Design review of a minibinder against a BAG domain-containing protein

The binder covered one face of a helix, and the loop that follows it, on a BAG domain-containing protein from the spider Araneus ventricosus. This surface has lysines at one end, small polar side chains in the middle, and hydrophobic residues beside an arginine at the other end. The binder, 63 residues long, laid two helices against it.

Target sequence: MDRAKAKRATVRQLFTKLVTKIESTIVLPINERFTKVNKVESLFDLKNQLIEKIDELKKLDNEIEAIIDLNDLEGELIASDEYRKNGISCRTKIERCLLLLEK

Starting binder sequence: SKPVPQYVAELAELVRMVDEKIDAGGEDDEAFMKYIGKRIEDTLEALDAQEEKEAAEAKENNN

Backbone model:
Amino acid sequence: MDRAKAKRATVRQLFTKLVTKIESTIVLPINERFTKVNKVESLFDLKNQLIEKIDELKKLDNEIEAIIDLNDLEGELIASDEYRKNGISCRTKIERCLLLLEK
Amino acid sequence: SKPVPQYVAELAELVRMVDEKIDAGGEDDEAFMKYIGKRIEDTLEALDAQEEKEAAEAKENNN
């Protein structure tokens, strides 16, 4: 339990950092230093990283939910749902941005 | 230098400033967009450097 929760806390911090990098990259204007090609490539790379973190969190959430005390389960599900919603929202933002960059 | 969470918070604030500017109808403000783009680029670079520093420190402190 404690090892799995500690690992998840670290992955959640990495996930939050990744979401912030994605959102900042989405709003970066295209210019001579940051071309359309660079932006598309960065967003694809960040999308792949996001999918990996989402899957890693899903696995850790499942591990913890399998062994958590029933008295703590509701709070656990509410917290993990927040991260899952954020991941879905962020992935949607990337995909929409990539679609708009294509036209 | 700042810890990683502080750089992450700064990036989030810069994104919020862009959203606020666009909501006010200022998305064509070239001076602001150049300024905020540079701030975001610089903060991302500083975050990457600080991540490397904190990873190295965590390794030294691992028991």

All structures and binding outcomes here were estimated by computation, and none was measured.

In the starting model, the binder's first helix set Val8 against the target's Lys17 and Thr20, Leu11 against Thr20, and Val15 against Glu23 and Ser24. From the second helix, Ile40 touched the target's Ser24 and Leu28, while Glu41 touched Leu28 and formed a salt bridge with Arg33. Farther along, the binder's Leu47 and Asp48 met the target's Lys21, and Glu51 paired with both Lys17 and Lys21. Each variant was made from, and compared with, the best design up to that point, called the baseline. All replacements were in the binder.

For binding to the target, methionine in place of Leu11 was predicted to be strongly detrimental. The leucine had rested on the target's Thr20, whereas the variant could not be placed on the target with confidence, leaving its contacts unknown. Both side chains are hydrophobic, so the branched shape of leucine may have mattered in a way that the longer, more flexible methionine could not match. The starting design remained the baseline.

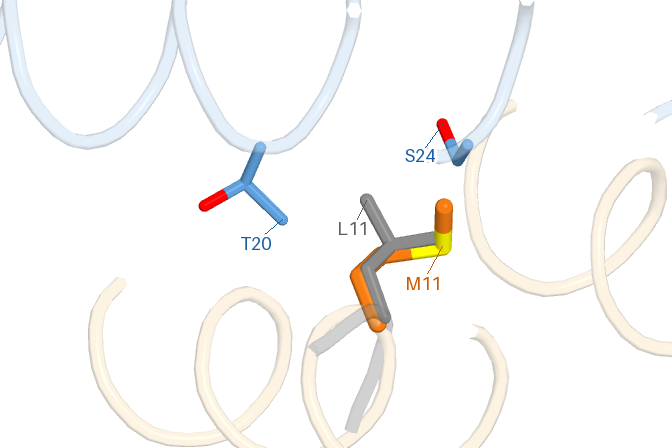
Methionine (orange) in place of Leu11 (gray), with the variant laid onto the earlier design's pose beside the target's Thr20 and Ser24 (blue). Only one of the repeated predictions is pictured each time, with dashes for its possible hydrogen bonds; some don't hold up in repeat predictions, and the text doesn't count them.

The variant with glutamate in place of Val8 showed a loss of predicted affinity. Valine had lain against the target's Lys17 and Thr20, and no reliable pose emerged for the variant. An acid might seem a natural partner for lysine, but much of a lysine side chain is hydrocarbon, and this spot probably suited a small nonpolar residue better. Val8 stayed.

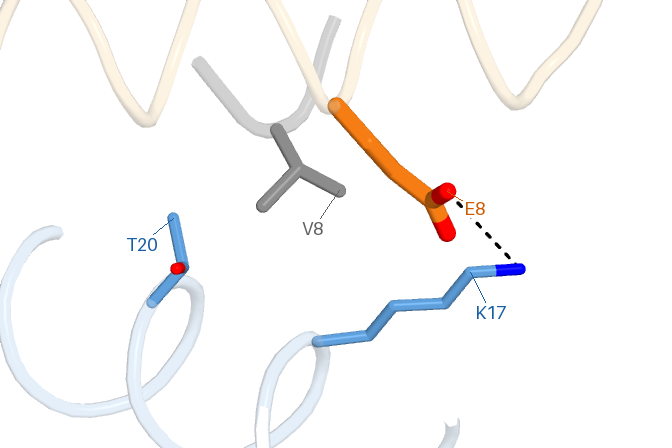
Glutamate in place of Val8, shown with the target's Lys17 and Thr20.

After aspartate was put in place of Lys38, the predicted affinity for the target was much higher. The lysine, on the second helix, had made no lasting contact. Aspartate formed a salt bridge with the target's Arg33, which also gained a salt bridge from the binder's Asp42 and a packing contact from Glu41. Exchanging a positive charge for a negative one probably made this whole stretch more hospitable to the arginine. This variant became the baseline.

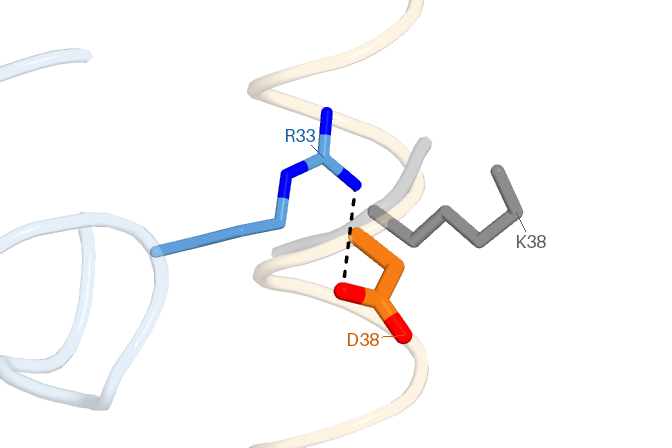
Aspartate in place of Lys38, shown with the target's Arg33.

Tyrosine in place of Asp19, together with glutamate in place of Tyr35, strengthened the modelled interaction with the target. Neither original residue had held a steady contact. The new tyrosine, on the first helix, leaned on the target's Val27, while position 35 still had no partner. An aromatic ring covering a hydrophobic side chain was the likelier source of the gain, although the two replacements were not tested apart. Both were carried forward.

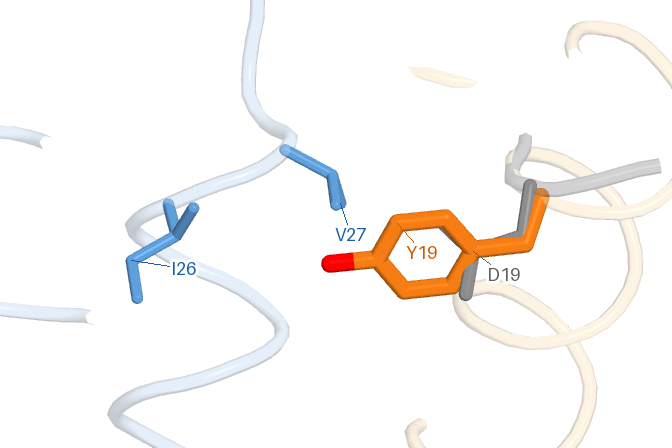
Tyrosine in place of Asp19, shown with the target's Ile26 and Val27.

Serine in place of Pro3 had essentially no effect on predicted binding. The position lay in a loop near the binder's amino terminus, and neither residue engaged the target. Any backbone freedom gained by removing proline apparently mattered little there, and the baseline kept Pro3.

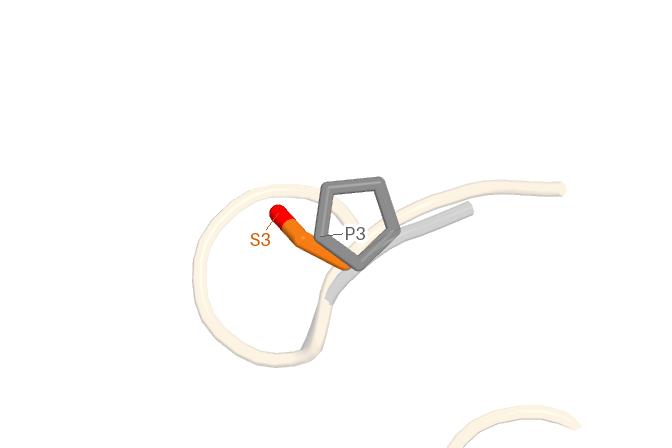
Serine in place of Pro3, with no target residue near enough to be drawn.

For predicted binding, asparagine in place of Glu41 with glutamine in place of Glu51 was about neutral. Glu41 had been touching the target's Leu28, Arg33 and Phe34, and asparagine lost only Phe34. Glutamine at 51 stayed against the target's Lys17 but gave up the salt bridges to Lys17 and Lys21. Neither negative charge seemed essential, though opposing effects of the two replacements could have cancelled. The baseline did not change.

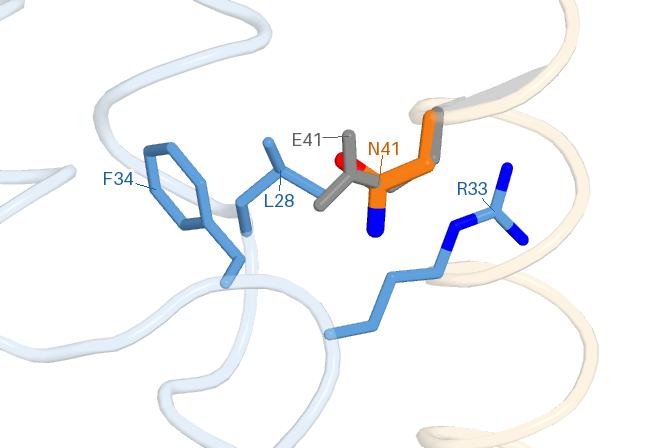
Asparagine in place of Glu41, shown with the target's Leu28, Arg33 and Phe34.

The variant with serine in place of Leu11 suffered a large loss of predicted affinity. Serine traded the packing against the target's Thr20 for a hydrogen bond to its Ser24. Elsewhere, the binder's Glu41 gained a salt bridge to Arg33, and its Leu44 and Leu47 came against the target's Lys21 and Lys17, respectively. These additions did not compensate. Taken with the methionine result, this suggested that position 11 needed both the nonpolar bulk and the shape of leucine, which was retained.

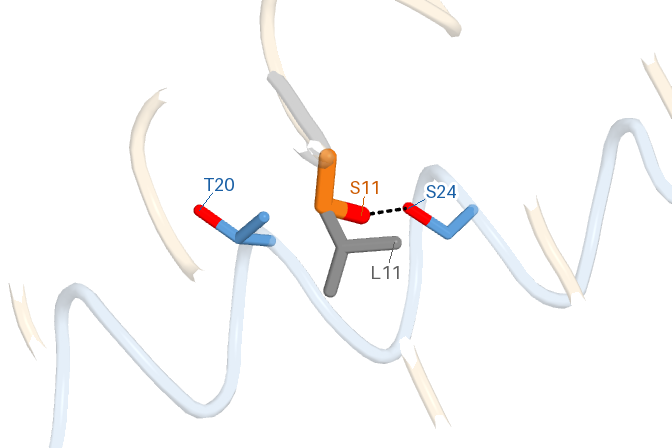
Serine in place of Leu11, shown with the target's Thr20 and Ser24.

With leucine in place of Tyr7, histidine in place of Val8, tryptophan in place of Ile22 and methionine in place of Ile40, the computed affinity was much lower. Position 7 made no steady contact either way. Histidine kept the target's Lys17 but lost Thr20, tryptophan newly reached Val27, and methionine shifted from Ser24 to Val27 while keeping Leu28. The binder's Leu11 picked up the target's Ser24, and its Glu51 let go of Lys17. The weaker hold around Lys17 and Thr20 may have outweighed the added cover on Val27, but no single replacement could be blamed. None was kept.

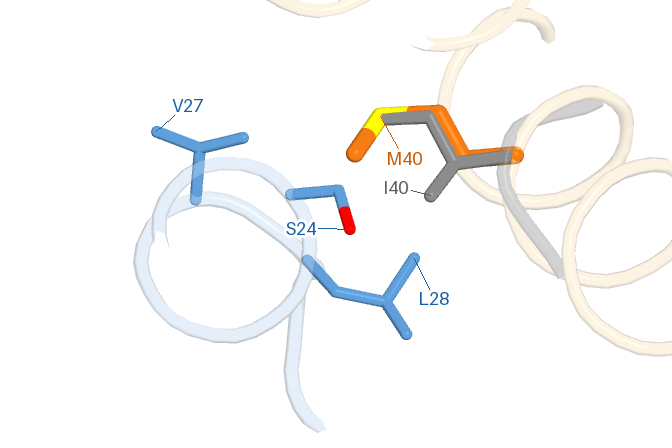
Methionine in place of Ile40, shown with the target's Ser24, Val27 and Leu28.

Tryptophan in place of Glu51 greatly weakened the predicted interaction. The ring lay against the target's Leu14 and Lys17, and the salt bridges to Lys17 and Lys21 were gone. The binder's Val15 also lost the target's Glu23 and its Leu47 lost Lys21, although Leu44 gained Lys21 and Glu41 paired with Arg33. Since the variant containing glutamine had shed the same salt bridges at little cost, a bulky ring disturbing the fit was a better explanation than lost charge alone. Glu51 stayed.

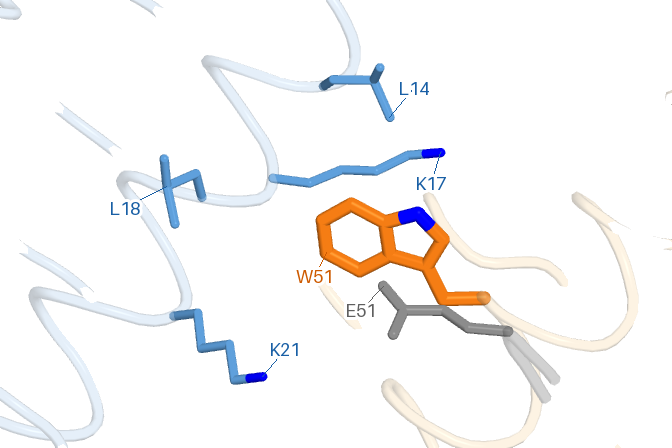
Tryptophan in place of Glu51, shown with the target's Leu14, Lys17, Leu18 and Lys21.

Tyrosine in place of Val15, asparagine in place of Lys34, tryptophan in place of Asp38 and glutamine in place of Asp42 were together highly unfavorable for predicted binding. In the baseline, Val15 had fitted against the target's Glu23, Ser24 and Val27, both aspartates had paired with its Arg33, and the binder's Lys34 had no regular partner. The variant gave no dependable pose. Crowding at position 15 and the removal of acids near the arginine were both plausible causes, and the baseline stood.

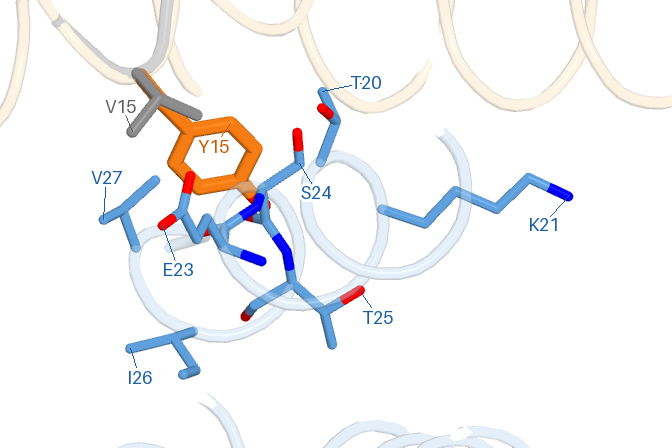
Tyrosine in place of Val15, with the variant laid onto the earlier design's pose beside target residues including Glu23, Ser24 and Val27.

For binding to the target, tyrosine in place of Glu41 was predicted to be beneficial. Tyrosine kept the contacts with the target's Leu28, Arg33 and Phe34 and added a hydrogen bond to the backbone of Arg33. The binder's Leu44 gained the target's Lys21, while its Glu45 lost a salt bridge to Arg33. A ring probably suited this largely hydrophobic patch better than a carboxylate did, and the hydrogen bond may have helped. The variant became the baseline.

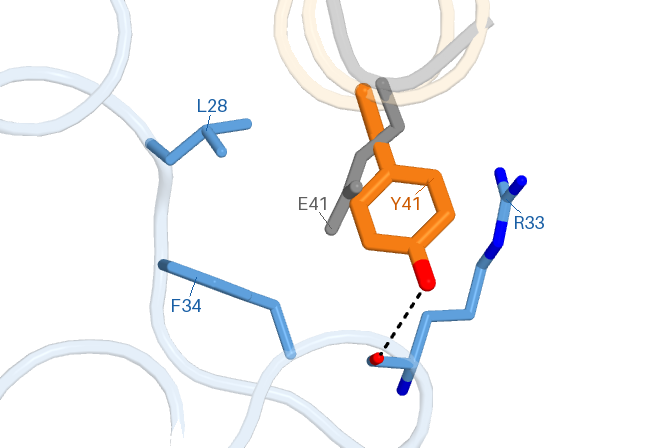
Tyrosine in place of Glu41, shown with the target's Leu28, Arg33 and Phe34.

The variant with histidine in place of Val8, arginine in place of Val15, methionine in place of Ile40 and tyrosine in place of Leu44 showed a large loss of predicted affinity. The original residues had formed a nonpolar surface over the target's Lys17, Thr20, Lys21, Glu23, Ser24 and Leu28. The variant's placement was too uncertain for new contacts to be read. Every replacement was longer or bulkier, so together they may have kept the helices from seating closely. All were discarded.

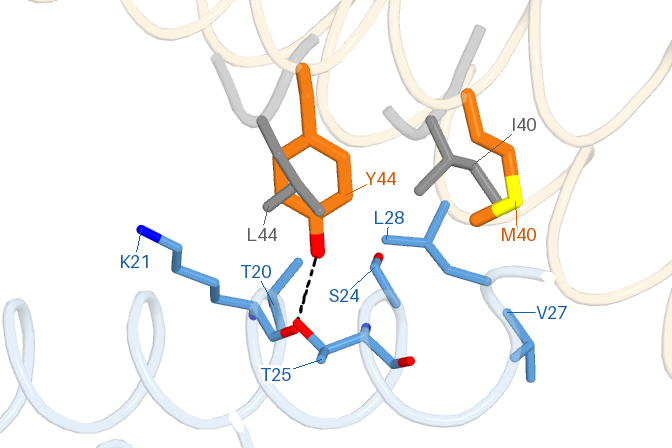
Tyrosine in place of Leu44 and methionine in place of Ile40, shown with target residues including Lys21, Ser24, Val27 and Leu28.

After histidine was put in place of Tyr19, the expected affinity was about the same. Tyrosine had rested on the target's Val27, which the smaller ring only grazed. Close packing there therefore seemed dispensable, and the earlier gain may have owed something to removing Asp19 or to the accompanying replacement at 35. The baseline kept tyrosine.

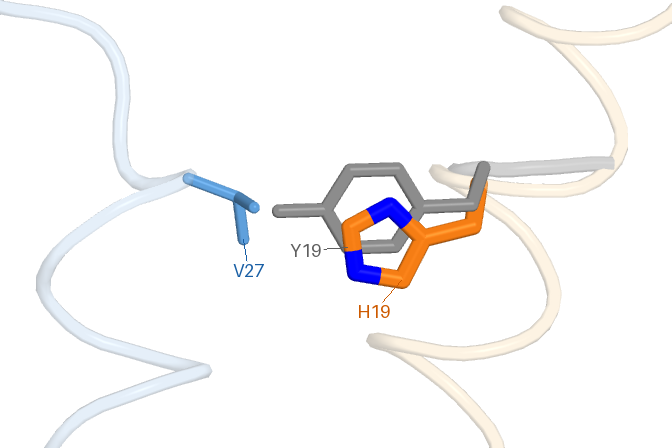
Histidine in place of Tyr19, shown with the target's Val27.

Glutamine in place of Ala12, alanine in place of Asp23, glycine in place of Glu27 and leucine in place of Tyr41 together strengthened the predicted interaction. Where Ala12 had only brushed the target's Thr20, glutamine packed against it and made a hydrogen bond. Leucine at 41 lost the backbone hydrogen bond but still covered the target's Leu28, Arg33 and Phe34, and the binder's Glu45 regained its salt bridge to Arg33. Binder positions 23 and 27 had no steady contact before or after. The gain could not be assigned to one replacement, and all four entered the baseline.

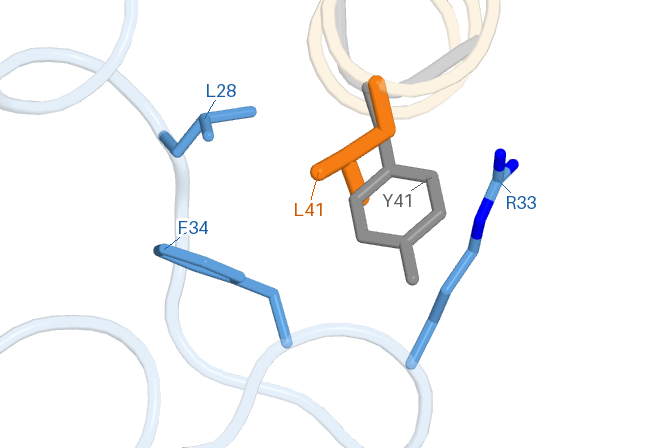
Leucine in place of Tyr41, shown with the target's Leu28, Arg33 and Phe34.

Asparagine in place of Val8 was unfavorable for predicted binding. It stayed against the target's Lys17 but lost Thr20, and the binder's Leu44 came away from the target's Lys21. As with glutamate, a polar side chain did worse than valine, which supported the idea that this position called for compact nonpolar packing. Valine was kept.

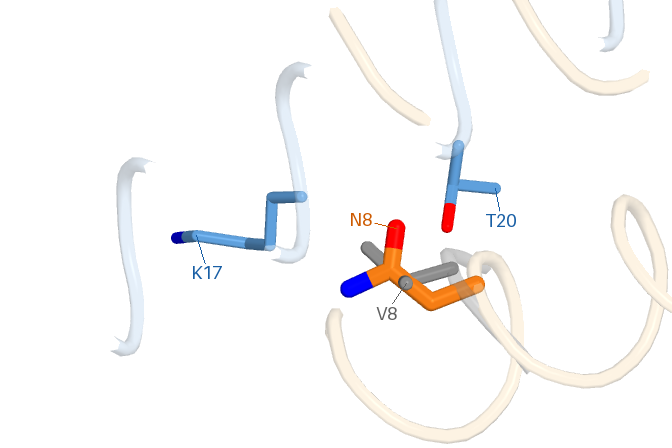
Asparagine in place of Val8, shown with the target's Lys17 and Thr20.

For predicted binding, the combination of isoleucine in place of Val4, methionine in place of Leu11, serine in place of Leu41 and leucine in place of Asp42 was strongly detrimental. Position 4 still only skimmed the target's Lys17, and methionine here kept the contact with Thr20. Serine, however, lost the target's Phe34 and scarcely reached Leu28 and Arg33. Salt bridges to Arg33 disappeared from binder positions 42 and 45, while Leu47 gained a contact with the target's Lys17. The thinner contact with the target's loop probably hurt, but methionine at 11 had already been very costly alone. The baseline was unchanged.

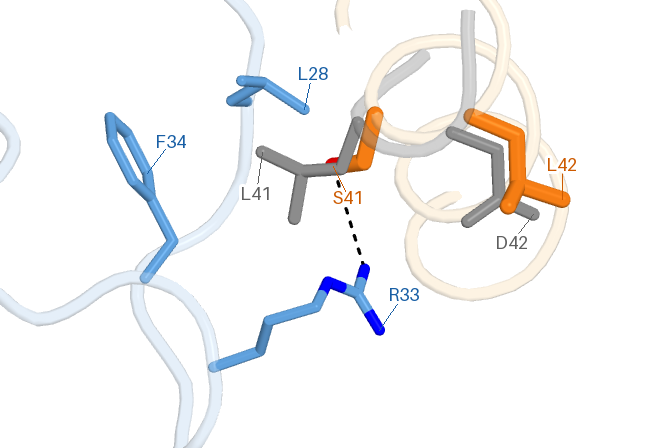
Serine in place of Leu41 and leucine in place of Asp42, shown with the target's Leu28, Arg33 and Phe34.

The variant with leucine in place of Asp38 and valine in place of Leu47 gave a large drop in computed affinity. At 38, the salt bridge to the target's Arg33 gave way to a glancing contact, and at 47 the shorter valine hardly reached the target's Lys21. The result agreed with the earlier benefit of aspartate at 38, though the share due to position 47 was unresolved. Neither replacement was kept.

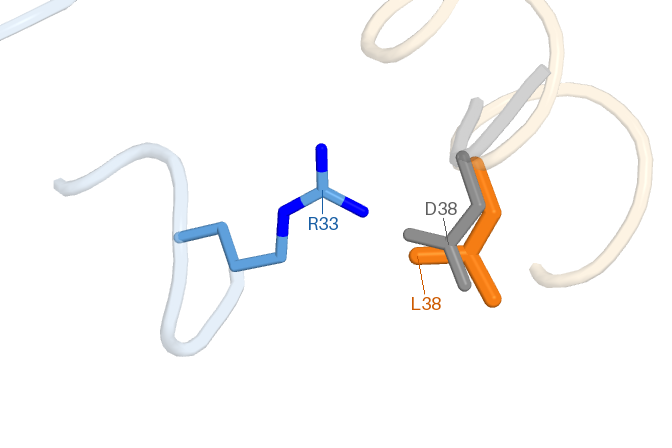
Leucine in place of Asp38, shown with the target's Arg33.

With glutamine in place of Asp48, the predicted affinity was about the same. Aspartate had formed a salt bridge with the target's Lys21, and glutamine made no persistent contact. That ion pair probably contributed little, perhaps because water competed for it or because the binder's Glu51 also paired with this lysine. Asp48 remained in the baseline.

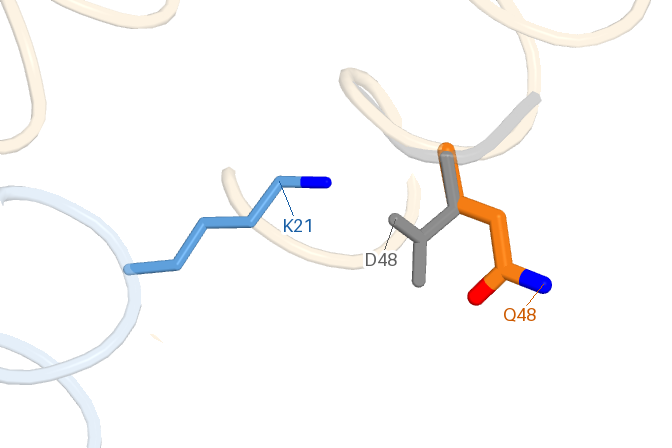
Glutamine in place of Asp48, shown with the target's Lys21.

Asparagine in place of Asp38, lysine in place of Ile40, glutamine in place of Leu47 and aspartate in place of Glu51 were jointly very unfavorable for modelled binding. In the baseline, Asp38 had paired with the target's Arg33, Ile40 had covered Ser24 and Leu28, and Leu47 and Glu51 had engaged the lysine end of the site. No trustworthy pose was found for the variant. Removing the acid at 38 while bringing a positive charge to the target's hydrophobic Leu28 was a plausible cause, but the replacements were not separated. None was carried forward.

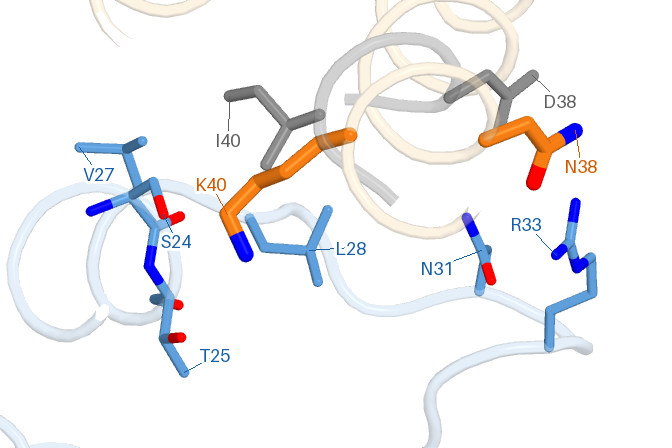
Lysine in place of Ile40 and asparagine in place of Asp38, shown with target residues including Ser24, Val27, Leu28 and Arg33.

The best design overall was the baseline that carried Gln12, Tyr19, Ala23, Gly27, Glu35, Asp38 and Leu41 as its differences from the start. It was predicted to bind far better than the starting design, and its interface was modelled with confidence.

Final binder sequence: SKPVPQYVAELQELVRMVYEKIAAGGGDDEAFMKEIGDRILDTLEALDAQEEKEAAEAKENNN

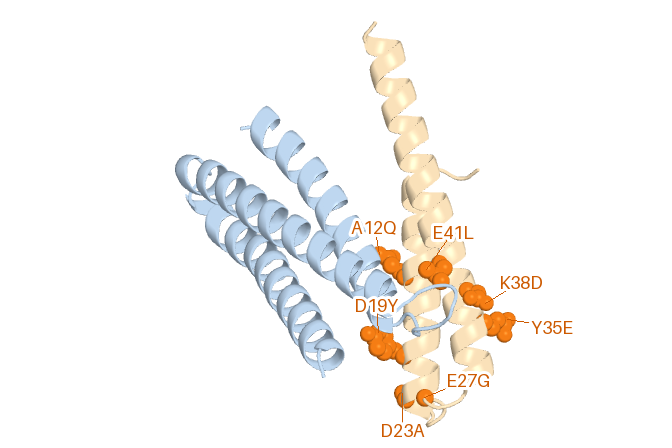
The whole final complex, with the target in pale blue, the binder in pale orange and the side chains that differ from the start as orange spheres.

The predictions favored a binder that met the target's Arg33 with acids. Aspartate at binder position 38 gave the clearest gain of any single replacement, and Asp42 and Glu45 joined it around that arginine. Beside them, position 41 did best with a sizeable hydrophobic or aromatic side chain, leucine or tyrosine, over the target's Leu28 and Phe34.

Along the target's helix, the predictions favored branched nonpolar side chains, most clearly valine at binder position 8 and leucine at 11, both against the target's Thr20. The binder's Val15, Ile40, Leu44 and Leu47 completed that surface, though they were only ever replaced in groups. Glutamine at 12, hydrogen bonded to the target's Thr20, and a ring at 19, near its Val27, belonged to improved variants without being shown to cause the gains. The salt bridges from binder positions 48 and 51 seemed less important, as variants with glutamine at either held level. The choices to avoid were polar residues at 8, serine or methionine at 11, tryptophan at 51, and combinations that removed acids around the target's Arg33 or put larger or charged side chains into the closely fitted middle of the interface.